# Reading a minibinder's interface with a phosphopantetheine-binding protein

The starting design is a helical minibinder of 86 residues, and the modelling cannot settle where it sits on its target, a phosphopantetheine-binding protein from Actinomycetes.

Target sequence: MEAYPVAGVSWERFAEVLEPYMSRLTGGISRQTELEAAGLDSLSLVELVVVIETEWDVELPLDALNWDTFATAGTLFDAVTGVVARAK

Starting binder sequence: SKNEFRFGLIILLVLRIMNSSGEKAKRNLEGLEYIALALEPSEEALKFLEDMKKKTLKEAKKKKPEEVYEKLKEIFDKAIEKVKSN

Predicted starting complex, target first:
């Protein structure tokens, strides 16, 4: 049974997925939220990627696994959205 | 730090290699080599690579073809040598 490639990834749902990993964040998640500063470390990065891939039934390609992708919530959101769109 | 995120990416790529085969595994091996060789030299990076090599090769010996095991060993040995030469 194939997962449907959804036309978009809603920011609201994406922020919900990120929230458990933002252990140092004292406000809401925004596109400018710096992930490492908000509490993302090497282990939680791996866990987060697995959760994202499960949620949207995709695998992040090698060119998405780079430093700039994980800089902020916004850059990660854009990368995930792009991957989901291409999986259609 | 940049190395901290690179540690996470290395872990992810090892997991993908263990759970894939064929062309997908080959591409993940190429990614692993790129990221591991991009680590900046430090005692932390050396310790990480040595620990990761041990765990990765132990699992690869059980689960992966000899060719994949040898490529993993080559990648980790090259990365370890690079961070030591600082």
């Amino acid at each position: 049974m194939e997962a449907y490639p959804v036309a978009g990834v809603s920011w609201e749902r994406f922020a919900e997925v990120l929230e458990p990993y933002m252990s140092r964040l004292t406000g809401g998640i925004s596109r400018q939220t710096e992930l490492e500063a908000a509490g993302l470390d090497s282990l939680s990065l791996v866990e987060l990627v697995v959760v994202i891939e499960t949620e949207w039934d995709v695998e992040l390609p090698l060119d998405a696994l780079n430093w700039d992708t994980f800089a902020t919530a916004g850059t990660l959101f854009d990368a995930v959205t792009g991957v989901v769109a291409r999986a259609k | 730090s940049k190395n901290e995120f690179r540690f996470g990416l290395i872990i992810l790529l090892v997991l993908r290699i263990m759970n894939s085969s064929g062309e997908k595994a080959k591409r993940n091996l190429e990614g692993l080599e790129y990221i591991a060789l991009a680590l900046e030299p430090s005692e932390e990076a050396l310790k990480f690579l040595e620990d990761m090599k041990k765990k990765t090769l132990k699992e690869a010996k059980k689960k992966k073809p000899e060719e994949v095991y040898e490529k993993l060993k080559e990648i980790f040995d090259k990365a370890i040598e690079k961070v030591k030469s600082n």

Every structure and binding outcome here is computed, and none is measured. Each candidate carries substitutions in the binder and is compared with the parent, the best design up to that point.

## E4V, R6K and R16Y

True or false: E4V, R6K and R16Y together strengthen binding to the target.

Result: False; predicted binding gets weaker. These substitutions remove two charges from the binder's first helix and exchange a third. Neither design docks convincingly, so contacts cannot explain the decline.

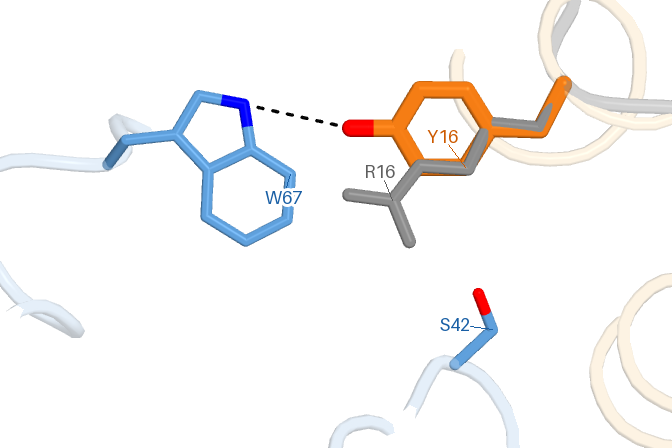
R16Y near target S42 and W67, with the old binder laid onto the new pose; in close-ups, old side chains are gray, new ones orange and target residues blue. Only one of the repeated predictions is pictured each time, with dashes for its possible hydrogen bonds; the text follows the consensus of the predictions, so the two can differ.

## R16K

Does the R16K variant enhance binding to the target?

Result: No, it reduces predicted binding. Lysine keeps the positive charge on the first helix but offers fewer hydrogen-bond donors than arginine. That may matter, although the placement remains too uncertain to tell.

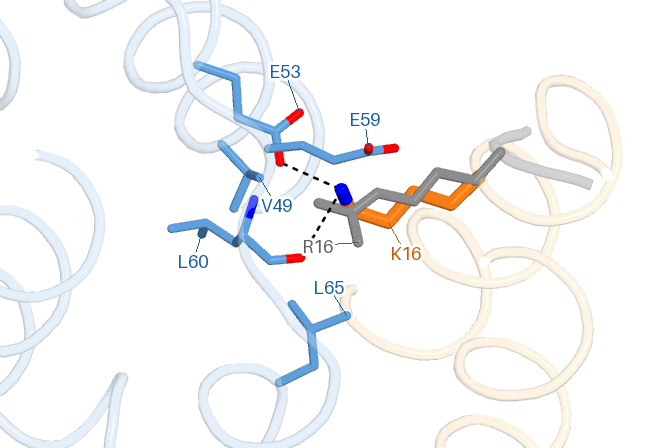
R16K with target V49, E53, E59, L60 and L65.

## G8T and R16H

Suppose someone swapped in G8T and R16H. Would that be an upgrade for binding?

Result: No, a predicted downgrade. The first helix gains a branched side chain at position 8 and a shorter, mostly neutral one at 16. With no dependable pose, the cause stays open. The starting design remains the parent.

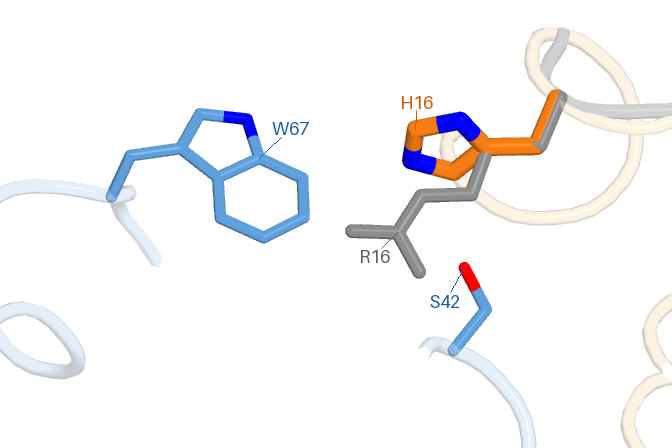
R16H near target S42 and W67, with the old binder laid onto the new pose.

## K2W and L9Y

Is this binder improved by K2W and L9Y?

Result: It appears not; modelled binding worsens. Aromatic rings can bury plenty of surface, but adding these two to the first helix still yields no clear docking arrangement.

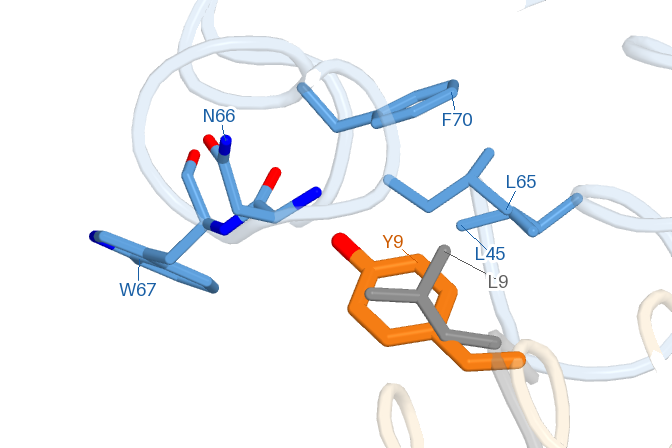
L9Y with target L45, L65, N66, W67 and F70.

## L13Y

Is there any binding penalty from L13Y?

Result: None; it brings a large predicted bonus. The binder now takes up a defined position, with Y13 on its first helix resting against target L62 and L65. The ring probably covers these hydrophobic residues better than leucine could, helping to anchor the helix. This candidate becomes the parent.

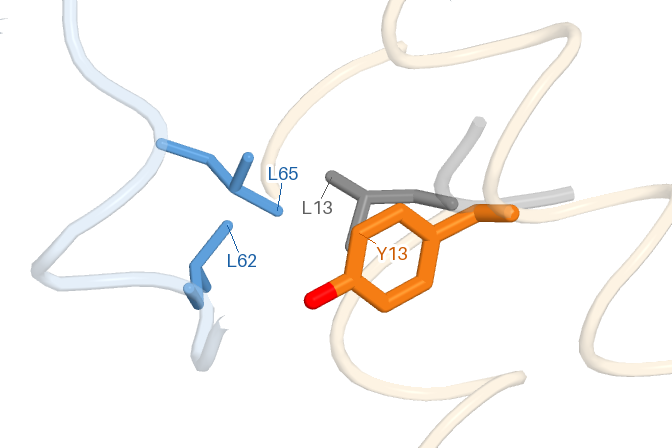
L13Y with target L62 and L65.

## L9V, I35V and V83I

A binder must be at least as good as the parent. Does the variant with L9V, I35V and V83I clear that bar?

Result: Yes, and it surpasses the parent in predicted binding. On the first helix, V9 keeps the leucine's contact with target L65. On the second, V35 only grazes target L62, which isoleucine lay against. Position 83, on the fourth, stays clear of the target.

Meanwhile, binder E4 gains a hydrogen bond to target S42 and no longer sits close to the like charge of target D41. Smaller side chains may let the binder seat better, but no single substitution can take the credit. All three carry forward.

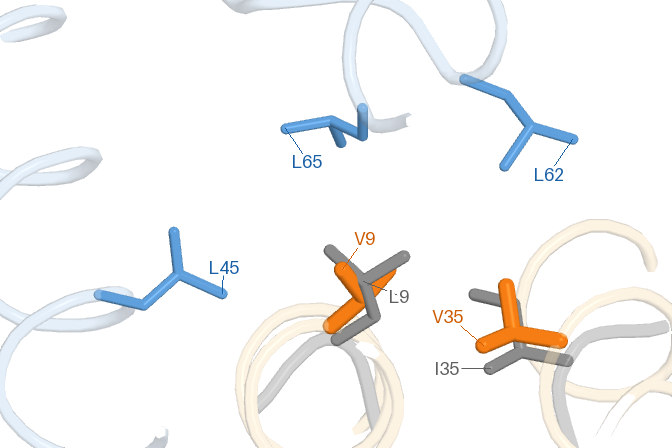
L9V and I35V with target L45, L62 and L65.

## S21T, K54E and K73E

True or false: S21T, K54E and K73E together strengthen binding.

Result: False; computed binding is essentially unchanged. These positions lie in a binder loop and the third and fourth helices, without lasting target contact before or after. That probably explains why even two charge reversals pass unnoticed. The parent stays.

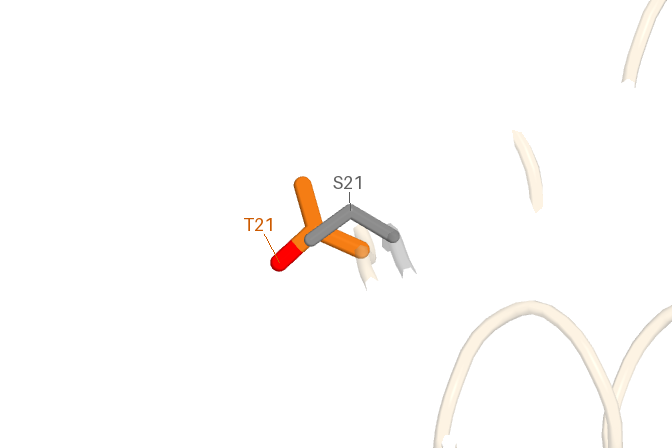
S21T, with no target residue close enough to be drawn.

## E4R, G8E and Y34R

Does the variant with E4R, G8E and Y34R enhance binding?

Result: No, it sharply reduces predicted binding, and the pose becomes unreliable. In the parent, binder E4 hydrogen-bonds to target S42, G8 skims target S42, L45 and V46, and Y34 on the second helix leans on target L62. Putting charges beside those hydrophobic residues could be costly, as could losing E4's bonds.

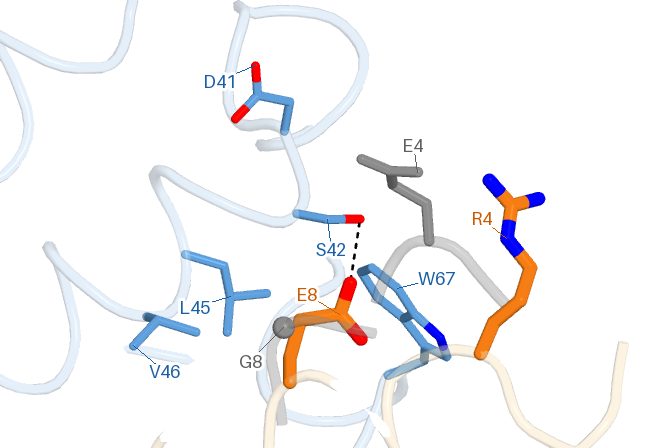
G8E and E4R with target D41, S42, L45, V46 and W67.

## S1A, K2F and L12F

Would swapping in S1A, K2F and L12F be an upgrade?

Result: No, a steep predicted downgrade, with no trustworthy placement left. At the parent's N-terminus, S1 makes a backbone hydrogen bond to target E36 and K2 lies against target W67. Further along the first helix, L12 nestles against target V49 and L65. Phenylalanine may be too bulky there, though it is not tested alone.

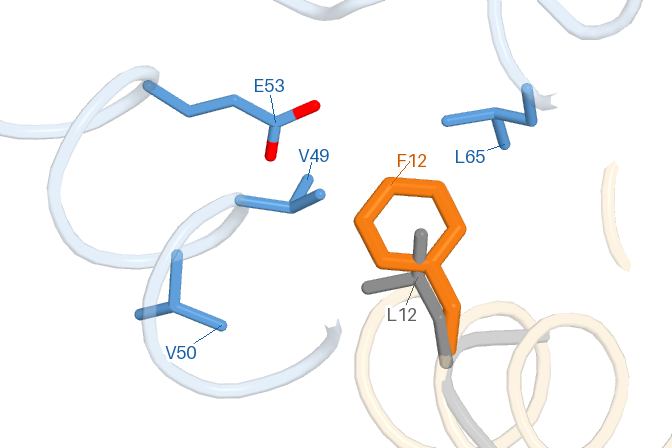
L12F with target V49, V50, E53 and L65.

## K2R, Y13V and V35S

Do K2R, Y13V and V35S improve this binder?

Result: It appears not; modelled binding worsens greatly. Binder R2 preserves the contact with target W67, but V13 loses target L65 and only brushes L62. Binder S35 and Y34 both let go of target L62, and binder E4 again approaches the negative target D41. Thinner hydrophobic cover around target L62 and L65 is a likely cause.

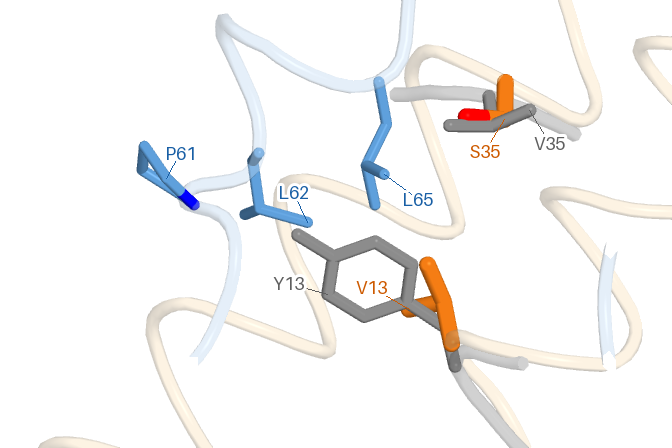
Y13V and V35S with target P61, L62 and L65.

## S1M, Y13H and K24Q

Is there any binding penalty from S1M, Y13H and K24Q?

Result: Yes, a heavy predicted penalty. The smaller, more polar H13 makes only glancing contact with target L62 and L65. Binder M1 gives up the bond to target E36 and meets target W67, which binder K2 leaves. Binder E4 loses its bond to the backbone of target S42.

On the second helix, Q24 turns a salt bridge with target E59 into a hydrogen bond, while binder R27 and N28 also engage E59. These polar additions apparently cannot offset the losses.

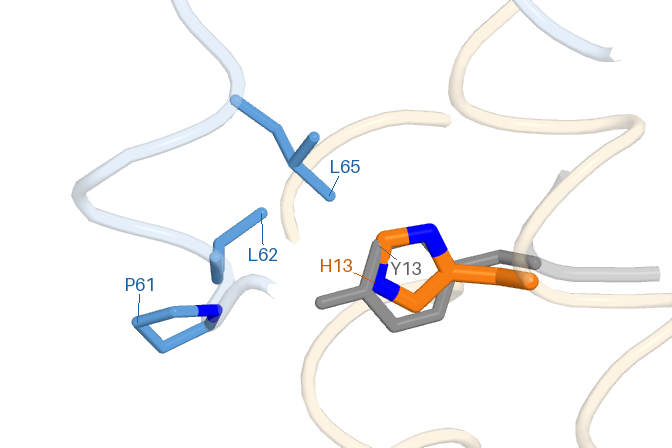
Y13H with target P61, L62 and L65.

## A25V and K73E

Does the variant with A25V and K73E at least match the parent?

Result: Yes, and it surpasses the parent in computed binding. Neither position, on the second and fourth helices respectively, touches the target consistently before or after, so contacts do not explain the gain. K73E also appears in the earlier neutral candidate, which hints at A25V without isolating it. Both enter the new parent.

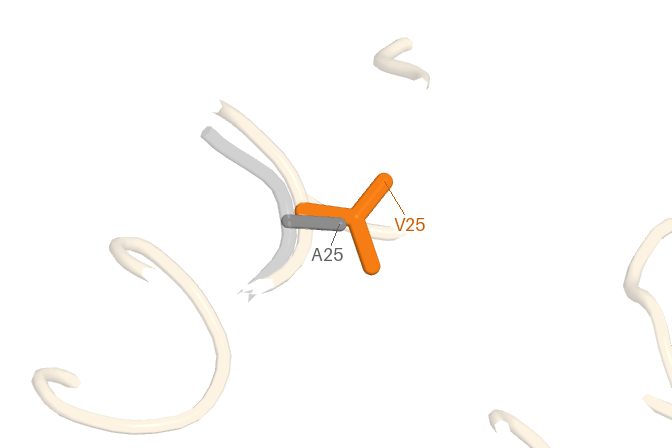
A25V, with no target residue close enough to be drawn.

## G8N

True or false: G8N strengthens binding.

Result: False; predicted binding gets much weaker. Where glycine on the first helix lightly meets the target, asparagine presses against target S42 and V46 and hydrogen-bonds to the S42 backbone. Binder N28 also gains a bond to target E59.

Yet binder S1 loses target E36, binder K2 loses target W67, and binder R16 loses its salt bridge to target E59. The added side chain seems to act as a wedge, gaining local contacts while unseating the helix.

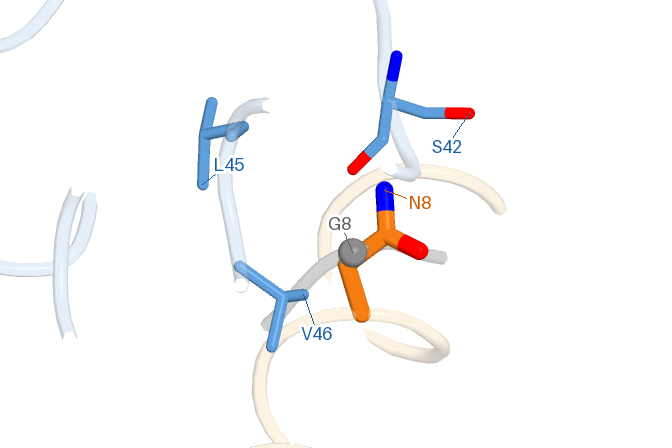
G8N with target S42, L45 and V46.

## F5Y and R16E

Does the variant with F5Y and R16E enhance binding?

Result: No, it greatly reduces predicted binding and leaves the docking uncertain. In the parent's first helix, F5 fits among target L45, L65, N66, W67 and F70, where an extra hydroxyl may lack room or a partner. Binder R16 forms salt bridges with target E53 and E59 and a hydrogen bond to the backbone of target L60. Glutamate would replace that attraction with repulsion. Either substitution could be responsible.

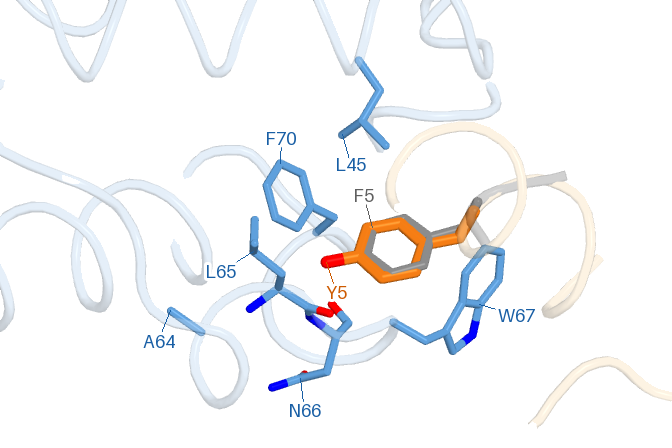
F5Y with target L45, L65, N66, W67 and F70, the variant laid onto the earlier design's pose.

## E4K

Suppose E4K were swapped in. Would that be an upgrade?

Result: No, a major predicted downgrade. A positive charge might seem to suit nearby target D41, but no salt bridge appears. Binder K4 retains only a backbone hydrogen bond to target S42, giving up glutamate's fuller grip, and binder V9 loses target L65. The specific fit to S42 seems to outweigh simple charge matching.

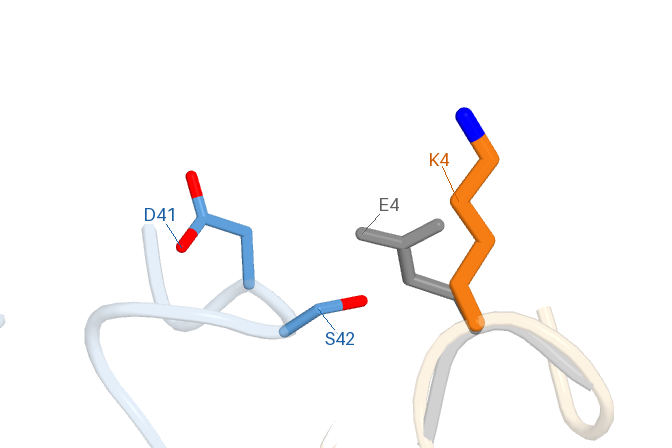
E4K with target D41 and S42.

## G8I, I11M and Y34M

Is the binder improved by G8I, I11M and Y34M?

Result: It appears not; computed binding is far worse. Binder I8 pushes against target S42 and W67, M11 keeps isoleucine's contact with target V46, and M34 hardly reaches target L62. Binder L15 picks up target V50, and binder R27 and N28 engage target E59.

However, binder S1 and K2 lose their partners, and binder E4 no longer lies snugly against target S42. The resemblance to G8N suggests crowding at position 8, though the other substitutions may contribute.

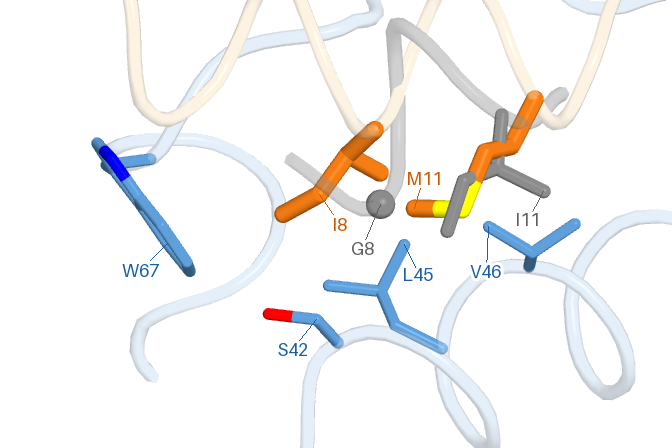
G8I and I11M with target S42, L45, V46 and W67.

## I11L, L12D and Y13W

Is there any binding penalty from I11L, L12D and Y13W?

Result: Yes, a severe predicted penalty, and the binder has no well-defined position. In the parent, these first-helix neighbours cover target V46, V49, L62 and L65. Burying aspartate against target V49 and L65 is a plausible culprit, so this says little about leucine at 11 or tryptophan at 13 individually.

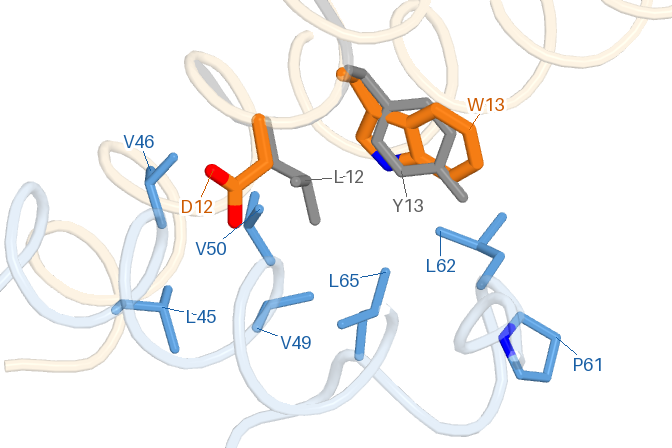
L12D and Y13W with target L45, V46, V49, V50, L62 and L65, the variant laid onto the earlier design's pose.

## What this target wants from a binder

The best design overall carries L9V, L13Y, A25V, I35V, K73E and V83I. It is predicted to bind far better than the starting design, with a confidently modelled interface.

Final binder sequence: SKNEFRFGVIILYVLRIMNSSGEKVKRNLEGLEYVALALEPSEEALKFLEDMKKKTLKEAKKKKPEEVYEKLEEIFDKAIEKIKSN

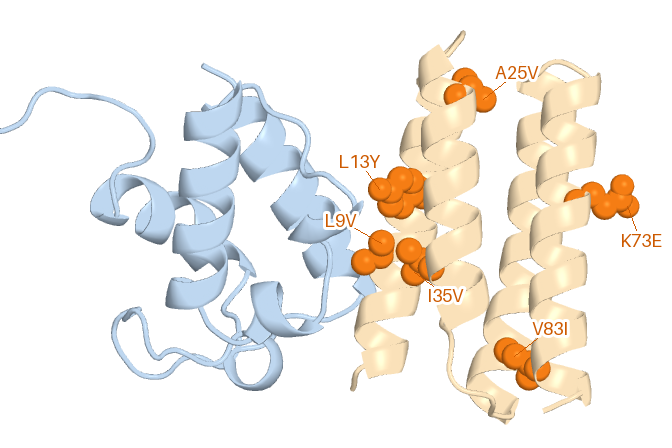
The final complex, with the target pale blue, the binder pale orange and side chains that differ from the start as orange spheres.

The predictions favor a first helix with a hydrophobic face. Binder F5 sits among target L45, L65, W67 and F70, while the aliphatic V9, I11 and L12 cover target V46, V49 and L65. Tyrosine at binder position 13, against target L62 and L65, is the best-supported gain, and binder Y34 adds cover for L62 from the second helix.

Around that core, the predictions favor glutamate at binder position 4 to hydrogen-bond with target S42, and arginine at 16 to pair with target E53 and E59. Binder S1 and K2 hold the N-terminus against target E36 and W67. Position 8 fares best as glycine, which probably lets the helix lie close.

They disfavor a side chain at binder position 8 and lysine at 4 or 16. On the weaker evidence of combined substitutions, they also disfavor smaller residues at 13 and charges facing the hydrophobic patch. New contacts appear to help little when they cost the helix its existing fit.